The surface covered by this 92-residue minibinder lay on a PAS domain-containing protein from Lactobacillus delbrueckii. It took in a strand near each end of the target sequence, hydrophobic side chains on neighbouring helices, and a loop bearing arginine and tyrosine.

Target sequence: MDTKEAIYVNKGLLELFGCELSSEFYDYYGQSLLNLISPGDQARVKEEFTDFVESAVDEERFRGDCQILTADARTLRVFCDMKYSVNQRYGALVYISFVLN

Starting binder: SSVAEVIAEAVDKYYPGAMLHMPVGKPKVKINKYEQNKIVLLSFVKEEYIDLFKDLYRNGDSEIREAVKEVLKDHFAGESGEKYEDFLNKIR

The predicted pose of the binder on its target:
């Protein structure tokens, strides 16, 4: 995953990861969104995400299955539903939804 | 509240799920908070979330209503004008 930043996180995401404030969430993952992923899944998820964004066309979808590690030290199994979107103004974006499995 | 804050609060009210958005690579245009929330609304233009748009359009000020119309025009670009009008009529 590119580490730069999520440009939007919602309240449901903060609650899933055990954060009350978005600043706590940004501090939690720090330099890389991969830090959201349990260590055992990180290499695979990085590869899957890279493959997806390098080959995706507009509106292409991908569903991943992985374990996340929350800020309050829970390990949870989730589906990651991703959508690749090409926008003329914003460039390429990925929309990611997390669903407890 | 700013337009961005109003939109974010409405999204939280109608979408309890967990989501994030991220750019792929370095964006050419800085994506400020207002643009971020328009991008969010684009992902919600479907019948399942009609009540989100009703709340924003009916209870918002002119800036909120204009933001909603801009998102709908963007979403329905390249389709018949009937689809845009049908959705807009449902939320008025």
């Amino acid at each position: 995953m590119d580490t730069k930043e999520a440009i939007y996180v919602n309240k449901g995401l903060l609650e899933l990861f055990g954060c009350e404030l978005s600043s706590e969430f940004y501090d939690y993952y720090g330099q890389s969104l991969l830090n959201l992923i349990s260590p055992g899944d990180q290499a695979r998820v990085k590869e899957e995400f890279t493959d997806f964004v390098e080959s995706a066309v507009d509106e292409e979808r991908f569903r991943g299955d992985c374990q996340i590690l929350t800020a309050d030290a829970r390990t949870l199994r989730v589906f990651c539903d991703m959508k690749y979107s090409v926008n003329q103004r914003y460039g390429a974006l990925v929309y990611i939804s997390f669903v407890l499995n | 509240s700013s337009v961005a804050e109003v939109i974010a609060e409405a999204v939280d009210k109608y979408y309890p799920g967990a989501m994030l958005h991220m750019p792929v690579g370095k964006p050419k245009v800085k994506i400020n908070k207002y643009e971020q929330n328009k991008i969010v609304l684009l992902s919600f233009v479907k019948e399942e979330y009609i009540d989100l748009f009703k709340d924003l359009y009916r209870n918002g000020d002119s800036e909120i209503r204009e933001a909603v119309k801009e998102v709908l025009k963007d979403h329905f670009a390249g389709e018949s004008g009937e689809k845009y009008e049908d959705f807009l009529n449902k939320i008025r």

All structures and binding effects described here were computed, and none was measured.

At the start, binder residues 18 to 23 formed a strand that hydrogen bonded to the backbone of both target strands, while the binder's second helix rested against target I7, Y8 and Y90. Each mutant was made from, and compared with, the best design so far, called the parent.

## Mutant 1: G17N, V24E, P27V

The loop substitutions G17N, V24E and P27V were predicted to be deleterious. N17 reached target G12, L16 and F98, but the binder shifted, and its A18 lost a backbone hydrogen bond to target F98. E24 gave up valine's contact with target V53 and its backbone bond to target A92. A carboxylate probably suited that nonpolar spot poorly, though its effect was not isolated.

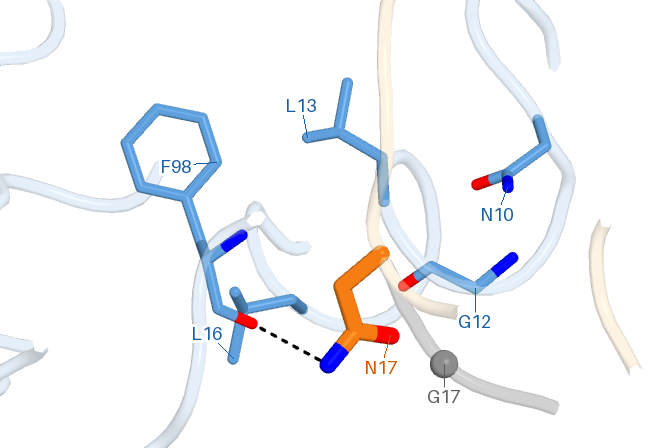
G17N, with the old side chain in gray, the new one in orange, and target N10, G12, L13, L16 and F98 in blue. In every panel, a dashed line is a polar contact in that particular model; only those that persist from model to model count as bonds in the text.

## Mutant 2: A18V, N37L

Pairing A18V in the strand with N37L in the second helix gave a mutant that ranked lower. V18 kept its backbone bond to target F98 and picked up packing against target G12 and F98, but lost target L16. L37 found target Y8, while binder L20 left target F98. With gains and losses so mixed, the contacts offered no clear explanation.

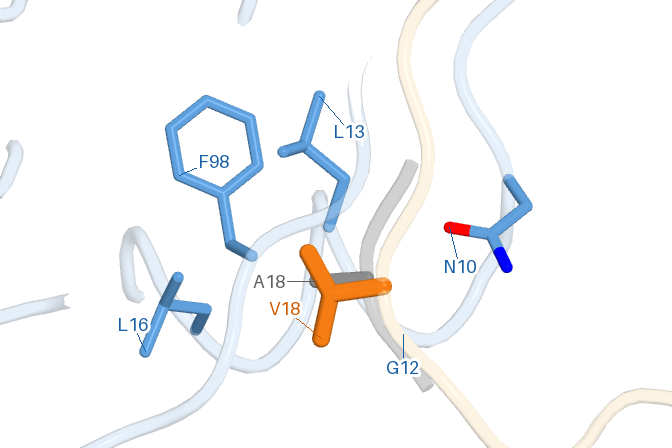
A18V beside target G12, L13, L16 and F98.

## Mutant 3: L20P, E35N, D74K

L20P, E35N and D74K were predicted to destabilize the complex severely, and the mutant could not be placed reliably. In the parent, L20 lay against target V9, L13, I96 and F98 and bonded to the backbone of I96. Proline lacks an amide hydrogen and fits strands badly, making it a likely culprit. E35N also removed the charge that had paired with target R89.

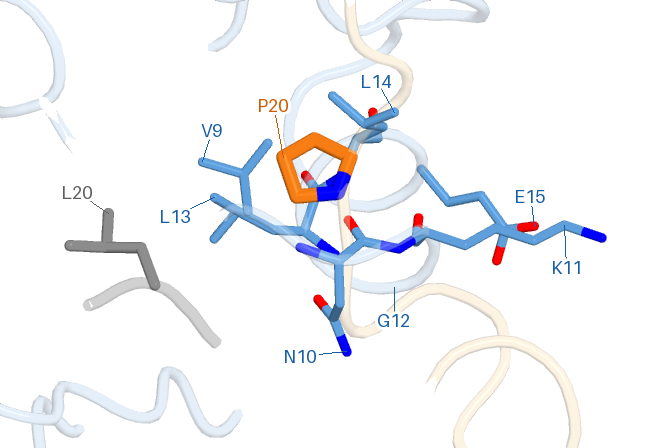
L20P overlaid on the parent's pose, near target V9, N10 and L13.

## Mutant 4: A18F, N37S, A77S

The combination of A18F, N37S and A77S was predicted to be beneficial. Where alanine had touched target L13 and L16, the phenyl ring also reached G12, F98 and L100, with the backbone bond to F98 intact. Binder L20 exchanged its packing on target I96 and F98 for F25. Neither serine made a lasting contact, so fuller coverage of this hydrophobic patch was a plausible, though unisolated, cause. All three substitutions were carried forward.

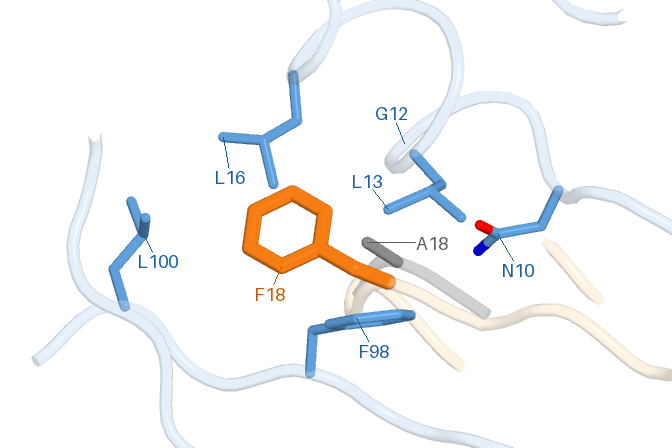
A18F among target G12, L13, L16, F98 and L100.

## Mutant 5: I39V, K46R, D74E

With I39V, K46R and D74E, the design ranked lower than its new parent. From the second helix, I39 had nestled against target I7, Y90, L93 and Y95, whereas the shorter valine only grazed that region. E74 lost aspartate's hydrogen bond to target N87, and position 46 merely swapped one positive neighbour, target R61, for another, K83. Looser packing and the missing bond may both have contributed.

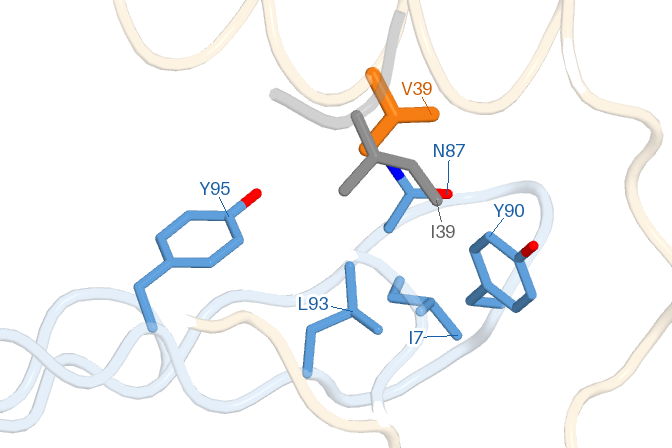
I39V with target I7, N87, Y90, L93 and Y95.

## Mutant 6: F18Y, M19F

The adjacent strand substitutions F18Y and M19F were predicted to be strongly deleterious. No dependable model of the complex emerged, leaving only the old contacts as clues. Tyrosine would have brought a hydroxyl to the hydrophobic patch around binder F18, and a rigid ring may not have fitted where flexible M19 lay along target Y8 and N10.

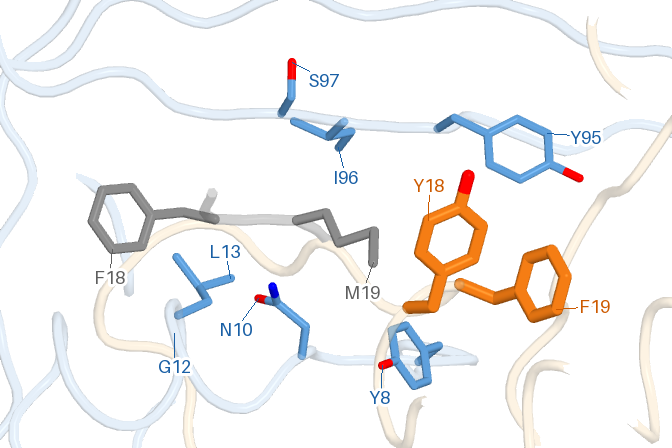
F18Y and M19F overlaid on the parent's pose, near target Y8, N10, G12 and L13.

## Mutant 7: Y15L, M22L, V24F

The mutant carrying Y15L, M22L and V24F ranked far lower. M22 had contacted target K4, L33, F49 and I96 and bonded to the V94 backbone. L22 instead took over binder V24's partners, target V53, Y84 and A92, leaving F24 without steady contact. L15 engaged target N10 and S97, but binder M19 lost its hydrogen bonds to N10. The strand appeared to have slipped out of register, perhaps because phenylalanine was too bulky for position 24.

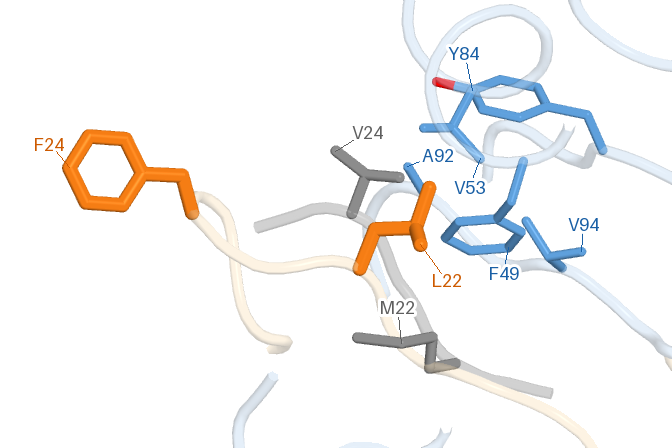
M22L and V24F near target F49, V53, Y84, A92 and V94, with the parent overlaid on the mutant's pose.

## Mutant 8: P23A, V40G, D86E

Together, P23A, V40G and D86E were predicted to stabilize the complex. A23 touched target I7 as proline had, G40 largely let go of target Y8, and E86 had no lasting contact. Elsewhere, binder Y15, I31 and D74 gained packing against target N10, Y90 and R89, respectively, although hydrogen bonds to target Y95 and N87 disappeared. Removing proline may have relaxed the strand, but the contacts did not settle the cause. This mutant became the parent.

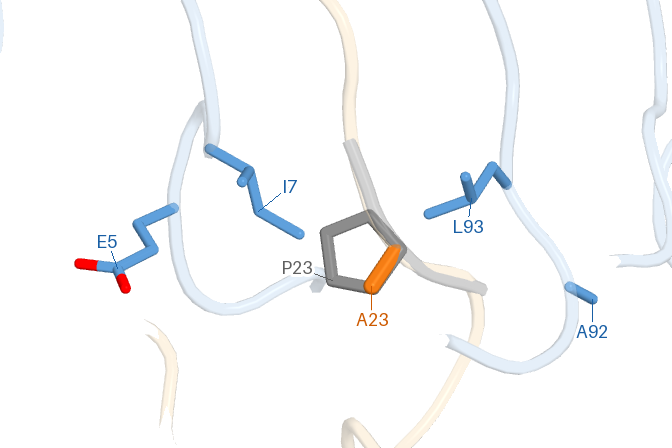
P23A beside target E5, I7, A92 and L93.

## Mutant 9: M19L, H21Y, K38V

M19L, H21Y and K38V were predicted to destabilize the complex greatly. The local contacts did not show why. L19 kept methionine's interactions, Y21 added packing on target I7 and Y8, and V38 removed a positive charge near target R89. The losses lay elsewhere, as binder Y15, L42 and D74 stopped packing against target N10, Y90 and R89, respectively.

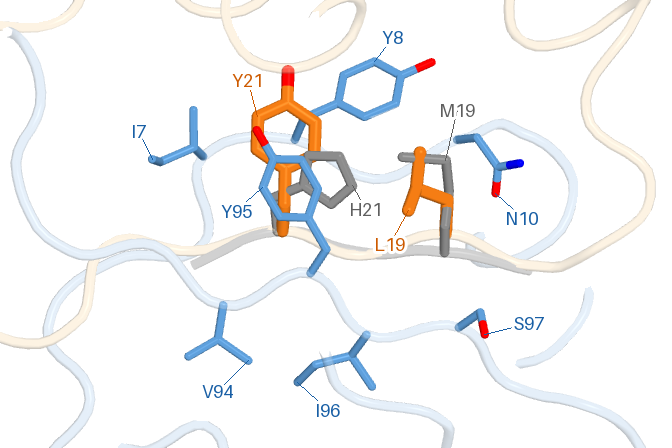
H21Y and M19L with target I7, Y8, N10 and Y95.

## Mutant 10: M22N, K28Y

Introducing M22N and K28Y made the design rank much lower. N22 retained target L33 and the backbone bond to V94, but lost methionine's contacts with target T3, F49 and I96. In the following loop, Y28 formed a hydrogen bond to target E5. That probably could not compensate for placing a short, polar amide in a hydrophobic pocket.

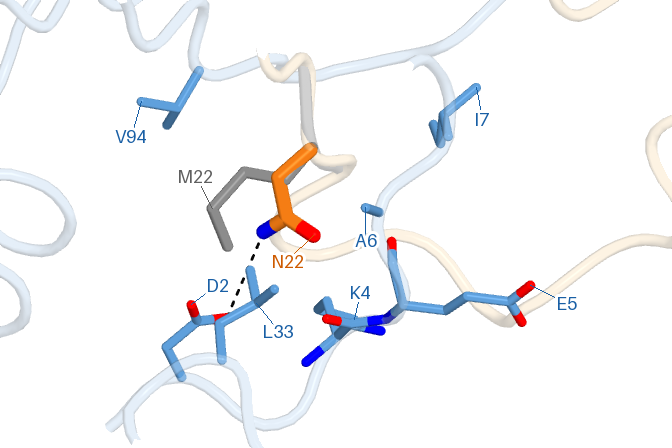
M22N near target E5, A6, L33 and V94.

## Mutant 11: F18Y, M22L, I39K

A strongly deleterious effect was predicted for F18Y, M22L and I39K. Little changed in their contacts: Y18 kept all of phenylalanine's partners, L22 still met target L33, F49 and I96, and K39 touched target I7, Y90 and L93. The cost may have come from stripping water off a hydroxyl and a charged amine in nonpolar surroundings, or from leucine's branched shape.

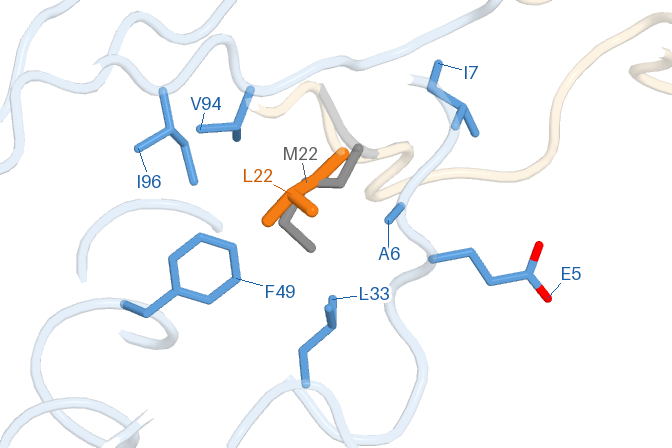
M22L among target A6, L33, F49, V94 and I96.

## Mutant 12: I31V, K38N, I39E

I31V, K38N and I39E together ranked far below the parent. V31 moved from target Y90 to I7, while E39 lost isoleucine's contact with that same I7. N38 relieved the like-charge pairing with target R89, yet binder E35 lost its salt bridge to that arginine. As with lysine, a charge at position 39 seemed a poor match for the hydrophobic surface beneath it.

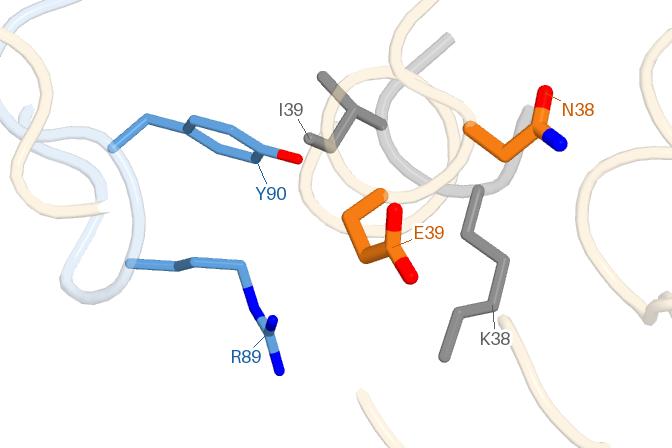
I39E and K38N near target R89 and Y90, with the parent overlaid on the mutant's pose.

## Mutant 13: H21F, E35N

The pair H21F and E35N was predicted to be highly deleterious. F21 lay against target Y8 and Y95 but lost the backbone bond that histidine had made to target I7. N35 still touched target Y90, without glutamate's hydrogen bond to it or the salt bridge to target R89. Binder D74 formed its own bridge to R89, apparently too little to offset these polar losses.

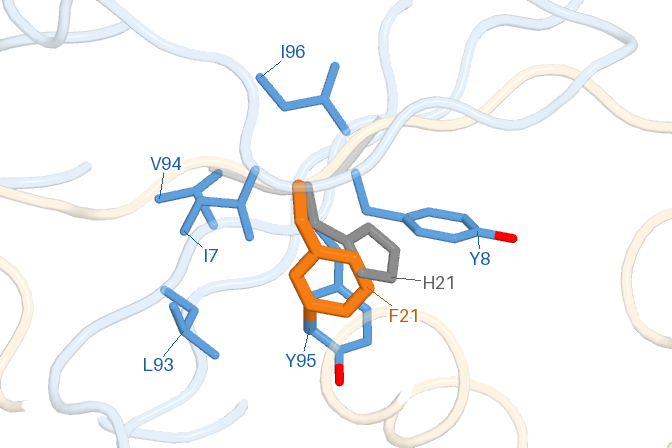
H21F beside target I7, Y8 and Y95.

## Mutant 14: V11I, V24A

With V11I and V24A, the mutant ranked higher than the parent. In the first helix, valine had only brushed target Y8, and the longer isoleucine settled against it. A24 preserved the contacts with target V53 and A92, including the backbone bond, and binder K28 gained packing on target Y90. The extra reach at position 11 may have helped while trimming position 24 cost little. Both substitutions were kept.

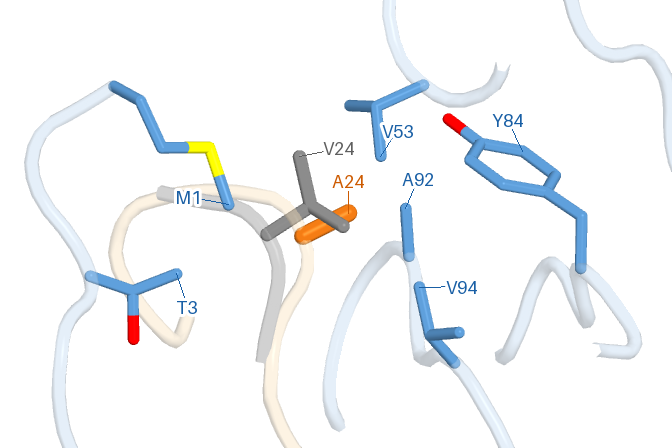
V24A with target V53, Y84, A92 and V94.

## Mutant 15: D12P, A23R

D12P and A23R were predicted to destabilize the complex substantially. D12 had touched target K11 and bonded to its backbone. Proline did neither, and neighbouring binder I11 lost target Y8, suggesting a disturbed first helix. R23 reached the backbone of target Y90, but may have been too large for a site where alanine skimmed target T3, I7, A92 and L93.

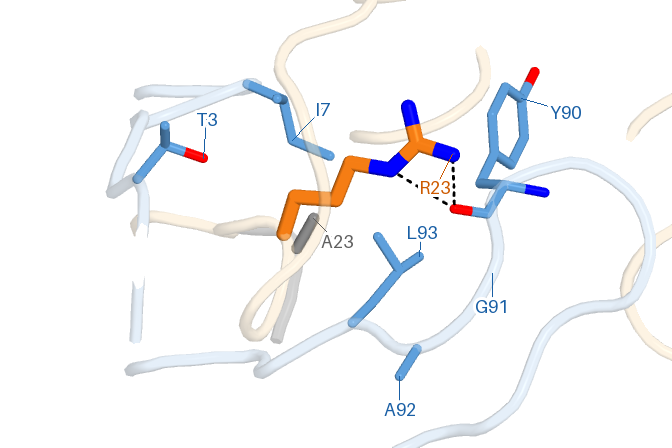
A23R near target T3, I7, Y90, A92 and L93.

## Mutant 16: K28L, E35F

The mutant with K28L and E35F ranked much lower, and its binding mode could not be modelled with confidence. In the parent, K28 rested on target Y90 and G91, while E35 paired with target R89 and hydrogen bonded to Y90. Phenylalanine could supply neither polar interaction, which plausibly explained part of the decline.

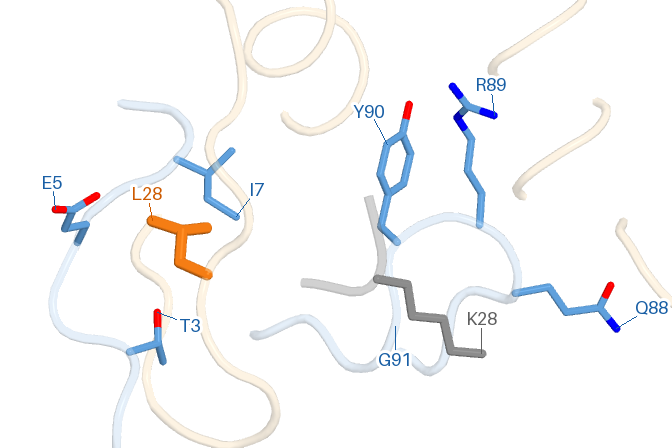
K28L overlaid on the parent's pose, near target R89, Y90 and G91.

## The resulting design

The best design overall was mutant 14: SSVAEVIAEAIDKYYPGFMLHMAAGKPKVKINKYEQSKIGLLSFVKEEYIDLFKDLYRNGDSEIREAVKEVLKDHFSGESGEKYEEFLNKIR

It carried V11I, A18F, P23A, V24A, N37S, V40G, A77S and D86E, ranked far higher than the starting binder, and had a confidently predicted interface.

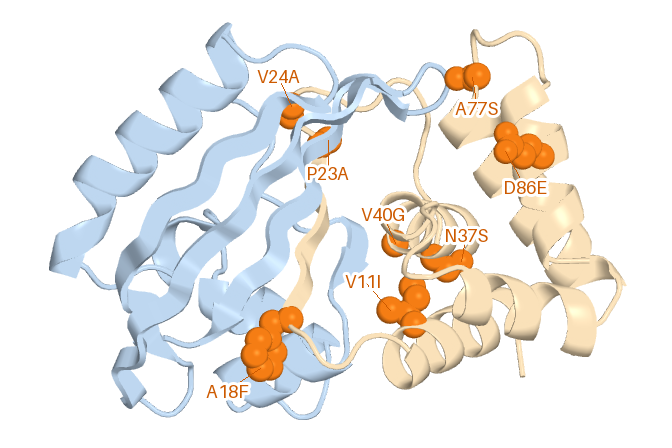
The final complex, with the target in pale blue, the binder in pale orange, and side chains that differ from the start as orange spheres.

Because substitutions always came in groups, the preferences at single positions remained inferences. Above all, the predictions favored a binder strand held in register, bonded to the backbone of target I7, Y8 and N10 on one side and A92, V94, I96 and F98 on the other. Along it they favored hydrophobic side chains: F18 over target L13, L16, F98 and L100, L20 against target V9, F25 and L33, and M22 against target L33, F49 and I96. Between these, binder M19 and H21 were best left alone, and alanine sufficed at positions 23 and 24.

Outside the strand, the predictions favored isoleucine at binder position 11 against target Y8, isoleucine at 39 against target I7 and Y90, and glutamate at 35 to engage target R89 and Y90. They disfavored binders with proline at 12 or 20, tyrosine at 18, larger aromatic rings at 19 or 21, leucine or asparagine at 22, bulk or charge at 23 or 24, an uncharged residue at 35, or a shorter or charged side chain at 39.